Mutating an antibody Fv against a bacterial thiamine-binding protein domain-containing protein

The target is a bacterial thiamine-binding protein domain-containing protein, or possibly one domain of it: MEPHDSHAAAPSNEPDIHLSLQVLPRVDDERLYPVIDKVIAHIAASGFKYWVGPMETTIQGPLTSLLELVKEAQQICVKEGAERIVSYVKIDYKTRGVAYEEKMAKYS

The starting antibody Fv, numbered sequentially along each chain: VH: QITLKESGPTLVKPTQTLTLTCTFSGFSLSDTIIGVSWIRQPPGKALEWLASIRWSGRKYYNPSLKSRLTVTKDTSKNQVVLTMTNMDPVDTATYYCARLDLFELDYWGQGTLVTVSS VL: DIQMTQSPSSLSTSVGDRVTITCRASQDIRKYLAWYQQKPGKAPKLLIYDASRLQSGVASRFSGSGSGTDFTFTISSLQPEDVATYFCQQAYLGLVTFGQGTKLEIK

The two are predicted to dock like this:
Amino acid sequence: MEPHDSHAAAPSNEPDIHLSLQVLPRVDDERLYPVIDKVIAHIAASGFKYWVGPMETTIQGPLTSLLELVKEAQQICVKEGAERIVSYVKIDYKTRGVAYEEKMAKYS
Amino acid sequence: QITLKESGPTLVKPTQTLTLTCTFSGFSLSDTIIGVSWIRQPPGKALEWLASIRWSGRKYYNPSLKSRLTVTKDTSKNQVVLTMTNMDPVDTATYYCARLDLFELDYWGQGTLVTVSS
Amino acid sequence: DIQMTQSPSSLSTSVGDRVTITCRASQDIRKYLAWYQQKPGKAPKLLIYDASRLQSGVASRFSGSGSGTDFTFTISSLQPEDVATYFCQQAYLGLVTFGQGTKLEIK
Repeated sequence: MEPHDSHAAAPSNEPDIHLSLQVLPRVDDERLYPVIDKVIAHIAASGFKYWVGPMETTIQGPLTSLLELVKEAQQICVKEGAERIVSYVKIDYKTRGVAYEEKMAKYS
Repeated sequence: QITLKESGPTLVKPTQTLTLTCTFSGFSLSDTIIGVSWIRQPPGKALEWLASIRWSGRKYYNPSLKSRLTVTKDTSKNQVVLTMTNMDPVDTATYYCARLDLFELDYWGQGTLVTVSS
Repeated sequence: DIQMTQSPSSLSTSVGDRVTITCRASQDIRKYLAWYQQKPGKAPKLLIYDASRLQSGVASRFSGSGSGTDFTFTISSLQPEDVATYFCQQAYLGLVTFGQGTKLEIK
């Protein structure tokens, strides 16, 4: 799976990690995907590499920056009318860093 | 009440560096989806975006001008500063700062006219 | 960069008429398009965001539609106070671009 292109993120002294994010905002059914799409659009604007899957979005970058995106995703959902959001976050943290290409080399 | 105000010199000579300060109130750059953008408008012409800075410190620049632009923030003072080098008479314009709420500019300063002439 | 092409560049019509202005993006920006009104000597004012959502305090005669690359702004019944220049804008992927503007005048 190829990442969606975006402009390069600023350099950091933290290792790159993978963070998966799934937001489950409590909104009317017709509003669910528009709200999720706005979260994904914000991730796209961040400049980090990302991959949109059917269940979640995976992002590659420094842990601190990616946690900031998770926080921002909650506020986007609130701005769009959600009174409650359940979010699932998975973090693959490796001190020497991770890369999508290394993880996925044998499946490509 | 959300307000923004531009301050700085109104007259600049060619080759000089312009420094403009946006001072705002009623919101903070510690709000996680908020940023500040700089936009200019030459007299009678279209709006041209210059730069944006978000609460995280992430910066975005107009690619055609990025070698001349620097944007910085001071969250404790509610200020954003734009620096533009090597000014030329074609850079004469009204300069605005505006609050960036994700993808739209919902509150604007009144603007400041900057004239670049000998 | 995403280019925004706006048409017409100017428009003169009568009070009570329906006004339509279009904006075309050079690539897909989903629904993340805003419309602004700028009166002479004033800063722009946000009217519509996310293509069709009306900003608080904006009169209901203003509306917007579209997605992808083609967007439309409509004034259902032109009023004298609507004389202004109108701009579209996008900030998808973090870079901001504006249309060239449409000057609206009353005959």

All structures and outcomes here are computed predictions, and none has been tested by experiment.

1. The first variant changes heavy-chain S to A at position 56, in CDR-H2, where the serine only grazes target E68. With this mutation, the Fv likely ranks alongside the starting design as a binder. The alanine lies at the edge of contact with target E68 and E72, so the hydroxyl appears to contribute little. The starting design remains the best design so far.

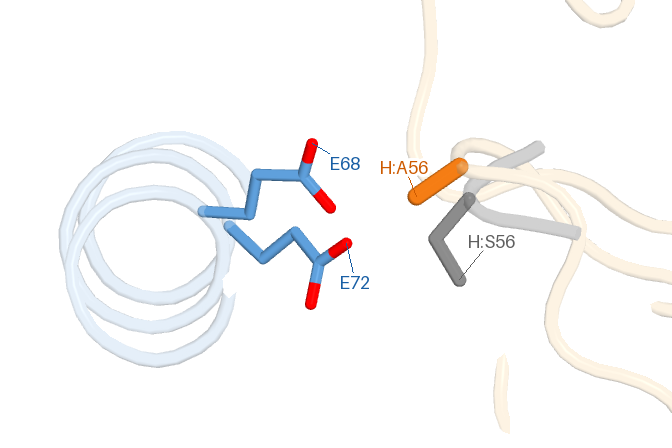
Heavy-chain S to A at position 56, with the old side chain gray, the new one orange and target E68 and E72 blue. The close-ups each come from a single predicted structure, whose polar contacts are dashed; the text counts only contacts that most of the models share.

2. Light-chain L to G at position 93 removes a CDR-L3 side chain that rests on target A44, at a position whose backbone hydrogen-bonds to target H7. The mutation should make binding about the same, and it is not kept. Glycine gives up the A44 contact but retains the hydrogen bond, which needs no side chain, while heavy-chain S56 settles against target E68. The leucine side chain seems dispensable.

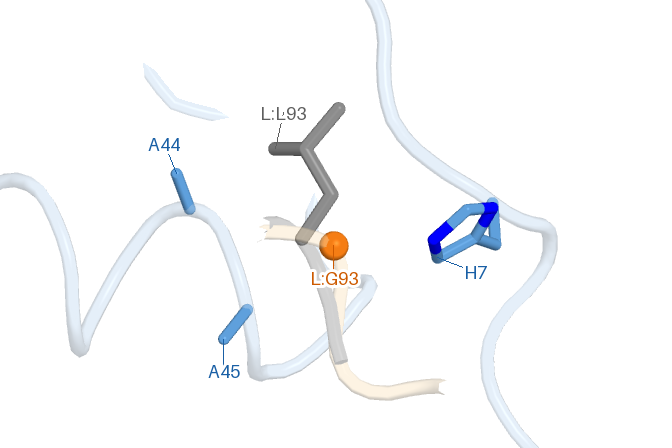
Light-chain L to G at position 93, with target H7, A44 and A45.

3. Light-chain Y to F at position 32 takes the hydroxyl off a CDR-L1 ring that lies against target K38 and A41. Predicted binding strength seems level with the best design so far, and tyrosine stays. Phenylalanine touches the same residues, which suggests that the ring does the work here.

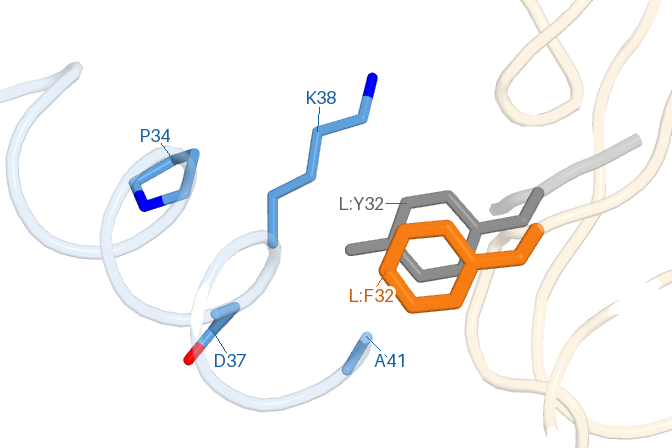
Light-chain Y to F at position 32, with target P34, D37, K38 and A41.

4. Light-chain Y to N at position 32 replaces that same ring over target K38 and A41 with a small amide. Our model suggests that this hinders recognition of the target, so it is dropped. Asparagine hardly reaches K38. Farther away, heavy-chain W55 loses its packing on target E68 and its hydrogen bond to target E72, and heavy-chain E104 loses its salt bridge to target K79. A ring can cover a lysine's hydrocarbon stem and an alanine's methyl group, which a short polar side chain probably cannot.

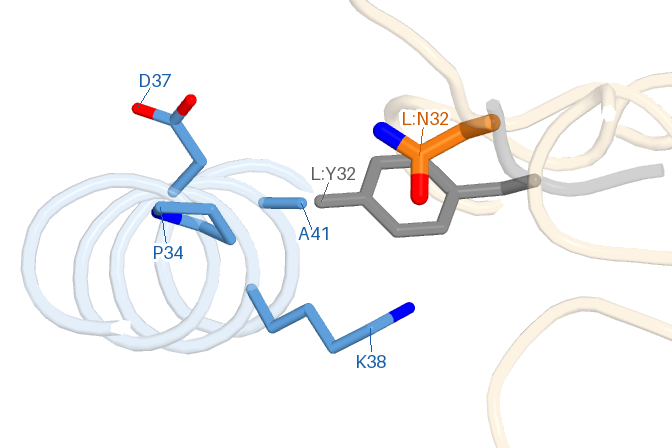
Light-chain Y to N at position 32, with target P34, D37, K38 and A41.

5. Heavy-chain Y to L at position 60 alters a CDR-H2 residue that leans on target H7 and hydrogen-bonds to the backbone of target A45. With leucine, the Fv likely ranks below the best design so far as a binder, and tyrosine is retained. Leucine touches target A8 instead, the Fv shifts on the target, and the salt bridge from heavy-chain E104 to target K79 disappears. The tyrosine's ring and hydroxyl may together hold the Fv in register.

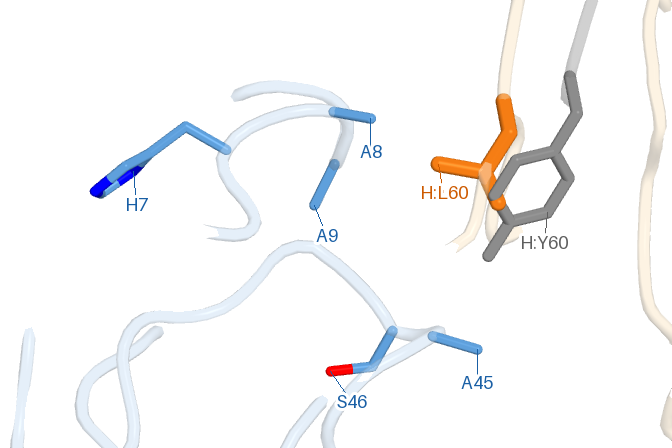
Heavy-chain Y to L at position 60, with target H7, A8 and A45.

6. Heavy-chain I to S at position 33 shortens a CDR-H1 side chain nestled against target E72 and I76. This should make binding much weaker, and the mutation is discarded. The Fv can no longer be placed reliably, so there are no new contacts to interpret. Serine probably lacks the nonpolar surface needed to cover target I76.

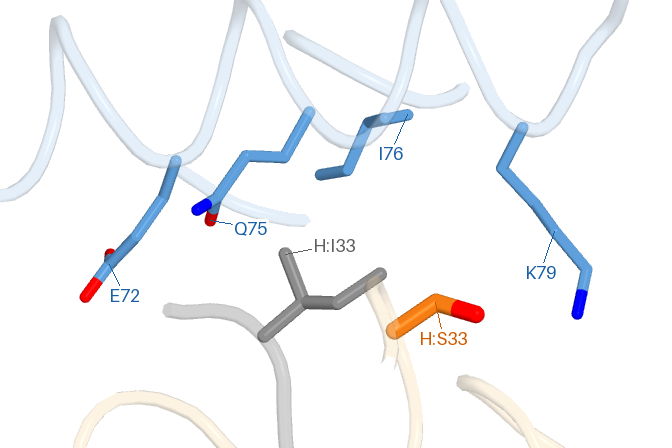
Heavy-chain I to S at position 33, with target E72, Q75, I76 and K79.

7. Heavy-chain S to P at position 56 puts a rigid ring where serine skims target E68. Computed binding strength seems level with the best design so far, which stays unchanged. Proline makes fuller contact with E68, while heavy-chain W55 loses its hydrogen bond to target E72. The gain and loss may cancel, or both may be minor.

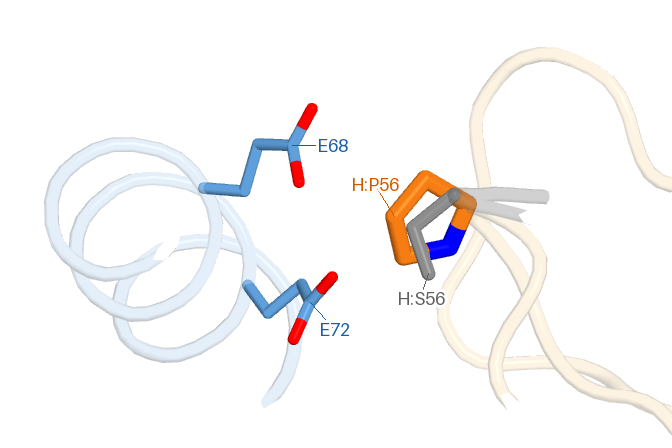
Heavy-chain S to P at position 56, with target E68 and E72.

8. Light-chain G to F at position 94 adds a large ring to CDR-L3, where glycine lightly brushes target H7 and A45. Our model suggests that this severely hinders recognition, so glycine stays. No dependable arrangement of the complex emerges. There may be no room for the ring, or the loop may need backbone angles that only glycine adopts easily.

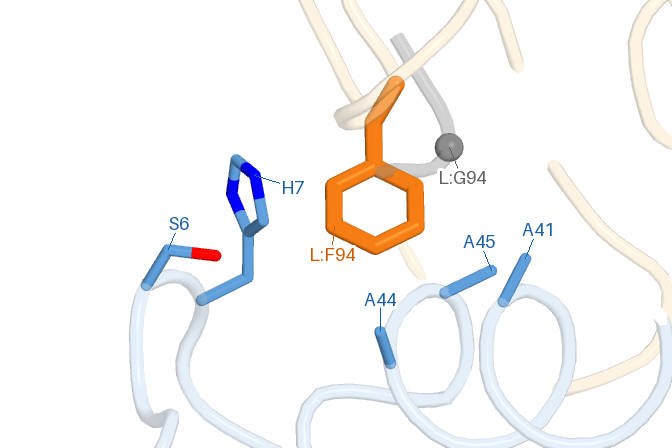
Light-chain G to F at position 94, with target H7, A41, A44 and A45.

9. Heavy-chain R to H at position 58 changes a CDR-H2 residue in marginal contact with target A9, S46 and F48. With histidine, the Fv likely ranks below the best design so far as a binder, and the mutation is set aside. Histidine only grazes target L69 and E72, and nearby heavy-chain W55 loses its hold on target E68 and E72. The shorter side chain seems to unsettle the loop while offering little in return.

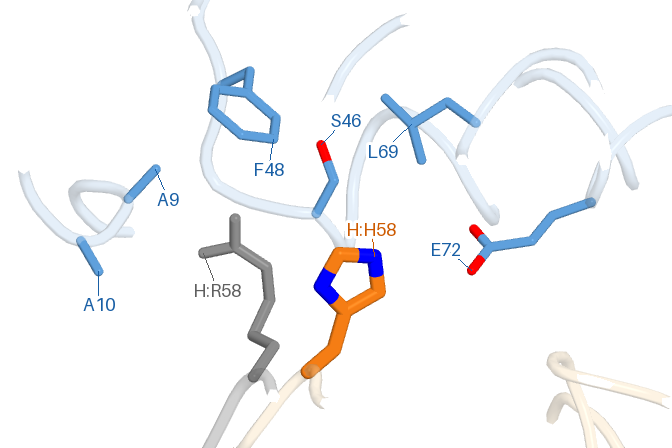
Heavy-chain R to H at position 58, with target S46, F48, L69 and E72.

10. Heavy-chain R to W at position 58 exchanges the same arginine, loosely touching target A9, S46 and F48, for the largest aromatic side chain. This should leave binding essentially unchanged, and it is not carried forward. Tryptophan lies against target S6, S46, F48 and L69, and the backbone of heavy-chain I33 gains a hydrogen bond to target Q75. More contact need not mean a better design: the packing may only make up for losing a positive charge near an acidic patch.

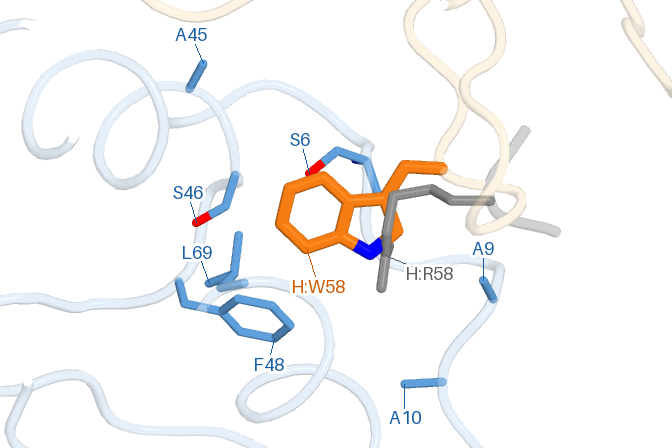
Heavy-chain R to W at position 58, with target S6, S46, F48 and L69.

11. Heavy-chain I to R at position 33 places a long, charged side chain where isoleucine meets target E72 and I76. Predicted binding strength seems far lower than for the best design so far, so isoleucine stays. The modelled complex is too uncertain to show contacts. Arginine could in principle pair with E72, yet it fares as badly as serine, suggesting that this position needs a compact hydrophobic group.

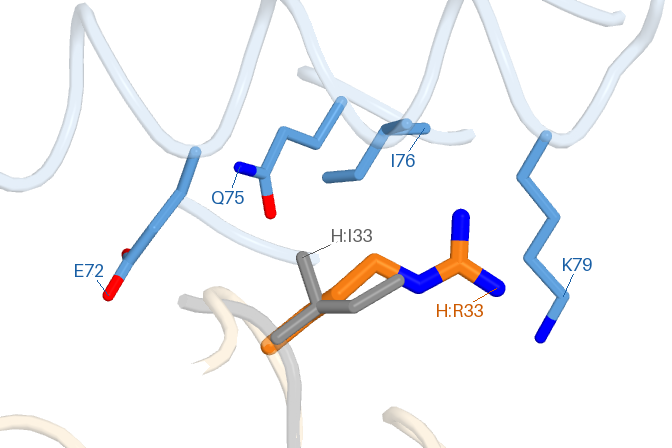
Heavy-chain I to R at position 33, laid onto the earlier design's pose, with target E72, Q75, I76 and K79.

12. Light-chain D to W at position 50 replaces a CDR-L2 aspartate that forms a salt bridge with target K38 but also sits near the like charge of target E80. Our model suggests that this greatly hinders recognition, and it is rejected. The Fv finds no convincing position on the target. Any relief of repulsion is apparently outweighed by the lost salt bridge, the added bulk or both.

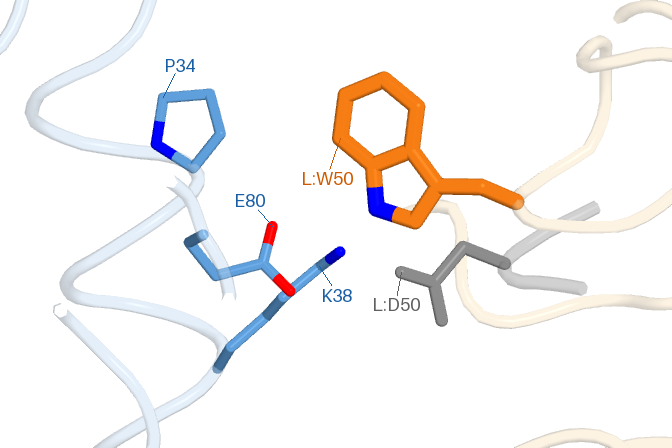
Light-chain D to W at position 50, with target P34, K38 and E80.

13. Heavy-chain F to S at position 103 removes a CDR-H3 ring that covers target A41. With serine, the Fv likely ranks far below the best design so far as a binder, and phenylalanine is retained. The prediction gives no trustworthy placement. An alanine on a helix leaves a shallow nonpolar surface that a ring can cover, and serine probably leaves a gap there.

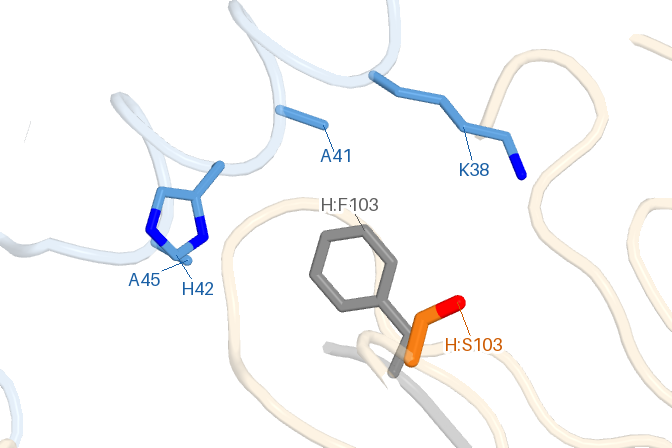
Heavy-chain F to S at position 103, with target K38, A41, H42 and A45.

14. Heavy-chain R to Y at position 58 puts a phenol ring where arginine skims target A9, S46 and F48. This should make binding weaker, so arginine stays. Tyrosine presses against target S46, F48 and L69 and hydrogen-bonds to the backbone of target S65, but heavy-chain W55 loses its packing on target E68 and its hydrogen bond to target E72. Histidine also disturbs W55, whereas tryptophan does not. That may explain the pattern, although variant 7 loses the same hydrogen bond without evident cost.

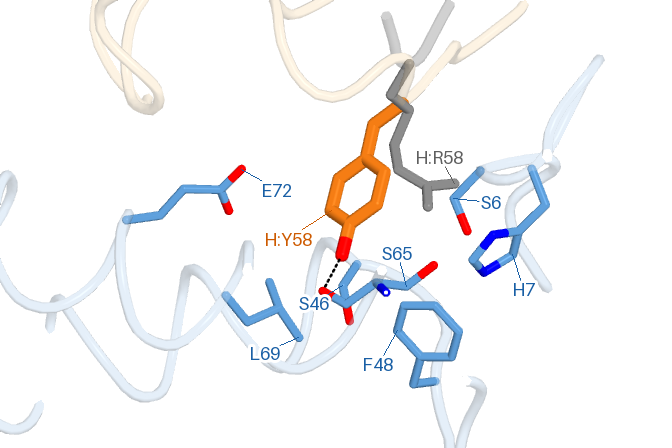
Heavy-chain R to Y at position 58, with target S46, F48, S65 and L69.

15. Light-chain V to I at position 96 enlarges a CDR-L3 residue that makes no lasting contact with the target. Predicted binding strength seems higher than for the best design so far, and this variant takes its place. Isoleucine has no persistent target contact either, but heavy-chain F103 now also rests on target H42. The effect is presumably indirect, with the extra carbon perhaps supporting CDR-H3 where the chains meet.

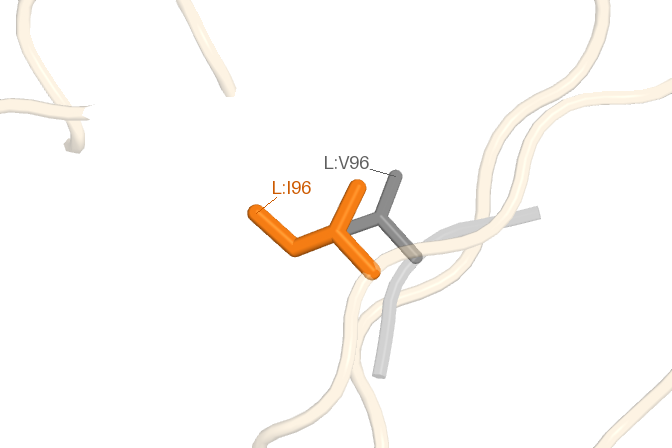
Light-chain V to I at position 96, with no target residue close enough to be drawn.

16. On the design carrying light-chain I96, light-chain L to V at position 95 trims the neighbouring residue, which also lacks a stable target contact. Our model suggests that this has little effect on recognition, and leucine is retained. Valine likewise makes no lasting contact, and heavy-chain Y60 loses its hydrogen bond to the backbone of target A45. That bond alone therefore seems unlikely to explain the result of variant 5.

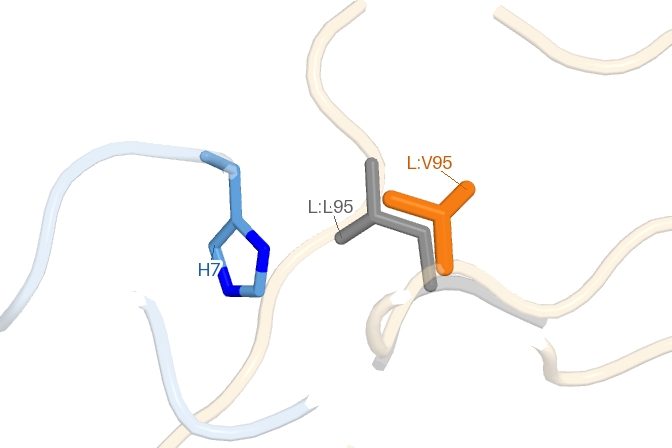
Light-chain L to V at position 95, with target H7.

17. Heavy-chain L to T at position 29 puts a smaller, more polar residue at a CDR-H1 site with no consistent target contact. With threonine, the Fv likely ranks above the best design so far as a binder, and the mutation joins light-chain I96. Threonine itself stays out of the interface, but heavy-chain T32 gains hydrogen bonds to target E68 and E72 while giving up its packing on target K71. Heavy-chain W55 loses its packing on E68 and its hydrogen bond to E72. A plausible reading is that CDR-H1 resettles, letting T32 take over these glutamates from W55.

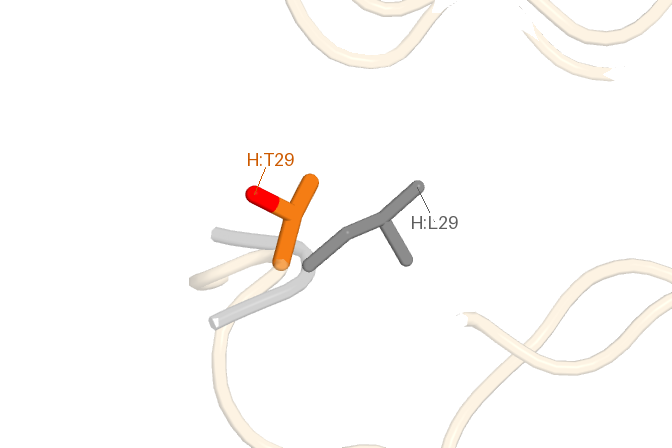
Heavy-chain L to T at position 29, with no target residue close enough to be drawn.

18. Heavy-chain D to V at position 31 replaces a CDR-H1 aspartate that only just reaches target Q75. Adding this mutation to the best design so far should make binding tighter, and it is kept. Valine sits against Q75, and the backbone of heavy-chain I33 gains a hydrogen bond to the same residue. Heavy-chain T32 and D101 gain packing on target K71 and K79 respectively, while heavy-chain F103 loses packing on target K38. Trading a negative charge for a nonpolar group may let the loop lie closer to this glutamate-bearing helix.

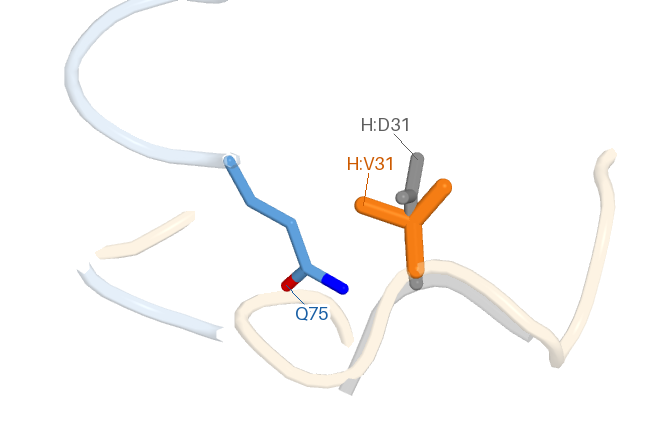
Heavy-chain D to V at position 31, with target Q75.

The best design overall combines light-chain V to I at position 96, heavy-chain L to T at position 29 and heavy-chain D to V at position 31. It is predicted to bind far better than the starting design, and its interface is modelled with confidence.

Its sequence is: VH: QITLKESGPTLVKPTQTLTLTCTFSGFSTSVTIIGVSWIRQPPGKALEWLASIRWSGRKYYNPSLKSRLTVTKDTSKNQVVLTMTNMDPVDTATYYCARLDLFELDYWGQGTLVTVSS VL: DIQMTQSPSSLSTSVGDRVTITCRASQDIRKYLAWYQQKPGKAPKLLIYDASRLQSGVASRFSGSGSGTDFTFTISSLQPEDVATYFCQQAYLGLITFGQGTKLEIK

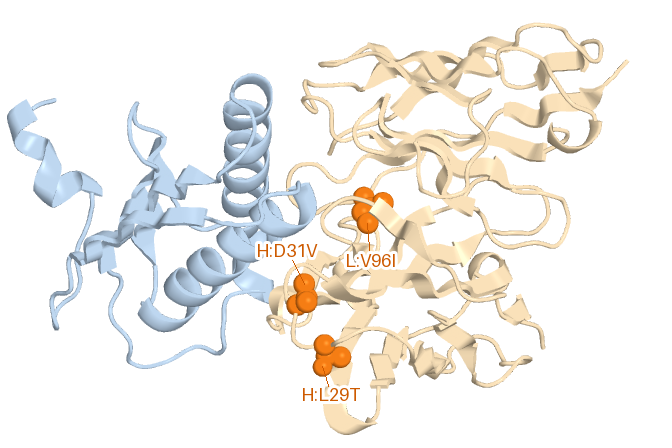
The whole final complex, with the target pale blue, the Fv pale orange and the side chains that differ from the start as orange spheres.

The predictions favor a binder that lays nonpolar side chains across the target's helical stretches from K38 to A45 and from E68 to E80. Heavy-chain position 33 calls for a compact hydrophobic residue against target I76, which heavy-chain L102 also touches. Rings are favored at heavy-chain 103 over target A41, at heavy-chain 60 beside target H7, and at light-chain 32, where tyrosine and phenylalanine serve about equally.

Salt bridges surround this core in the final model: light-chain D50 with target K38, light-chain R53 with target E80, heavy-chain D101 and E104 with target K79, and heavy-chain R58 with target E72. Of these binder residues, only D50 and R58 are probed by mutation. The predicted gains come from modest changes beside or behind the core: valine at heavy-chain 31 against target Q75, threonine at heavy-chain 29 and isoleucine at light-chain 96, the latter two apparently by positioning other residues.

The predictions argue against replacing the contact rings with small polar groups, putting serine or arginine at heavy-chain 33, or placing bulky aromatics at light-chain 50 or 94. They also disfavor leucine at heavy-chain 60 and histidine or tyrosine at heavy-chain 58. Heavy-chain 56 and light-chain 93 and 95 tolerate the mutations tried, with no expected gain in binding.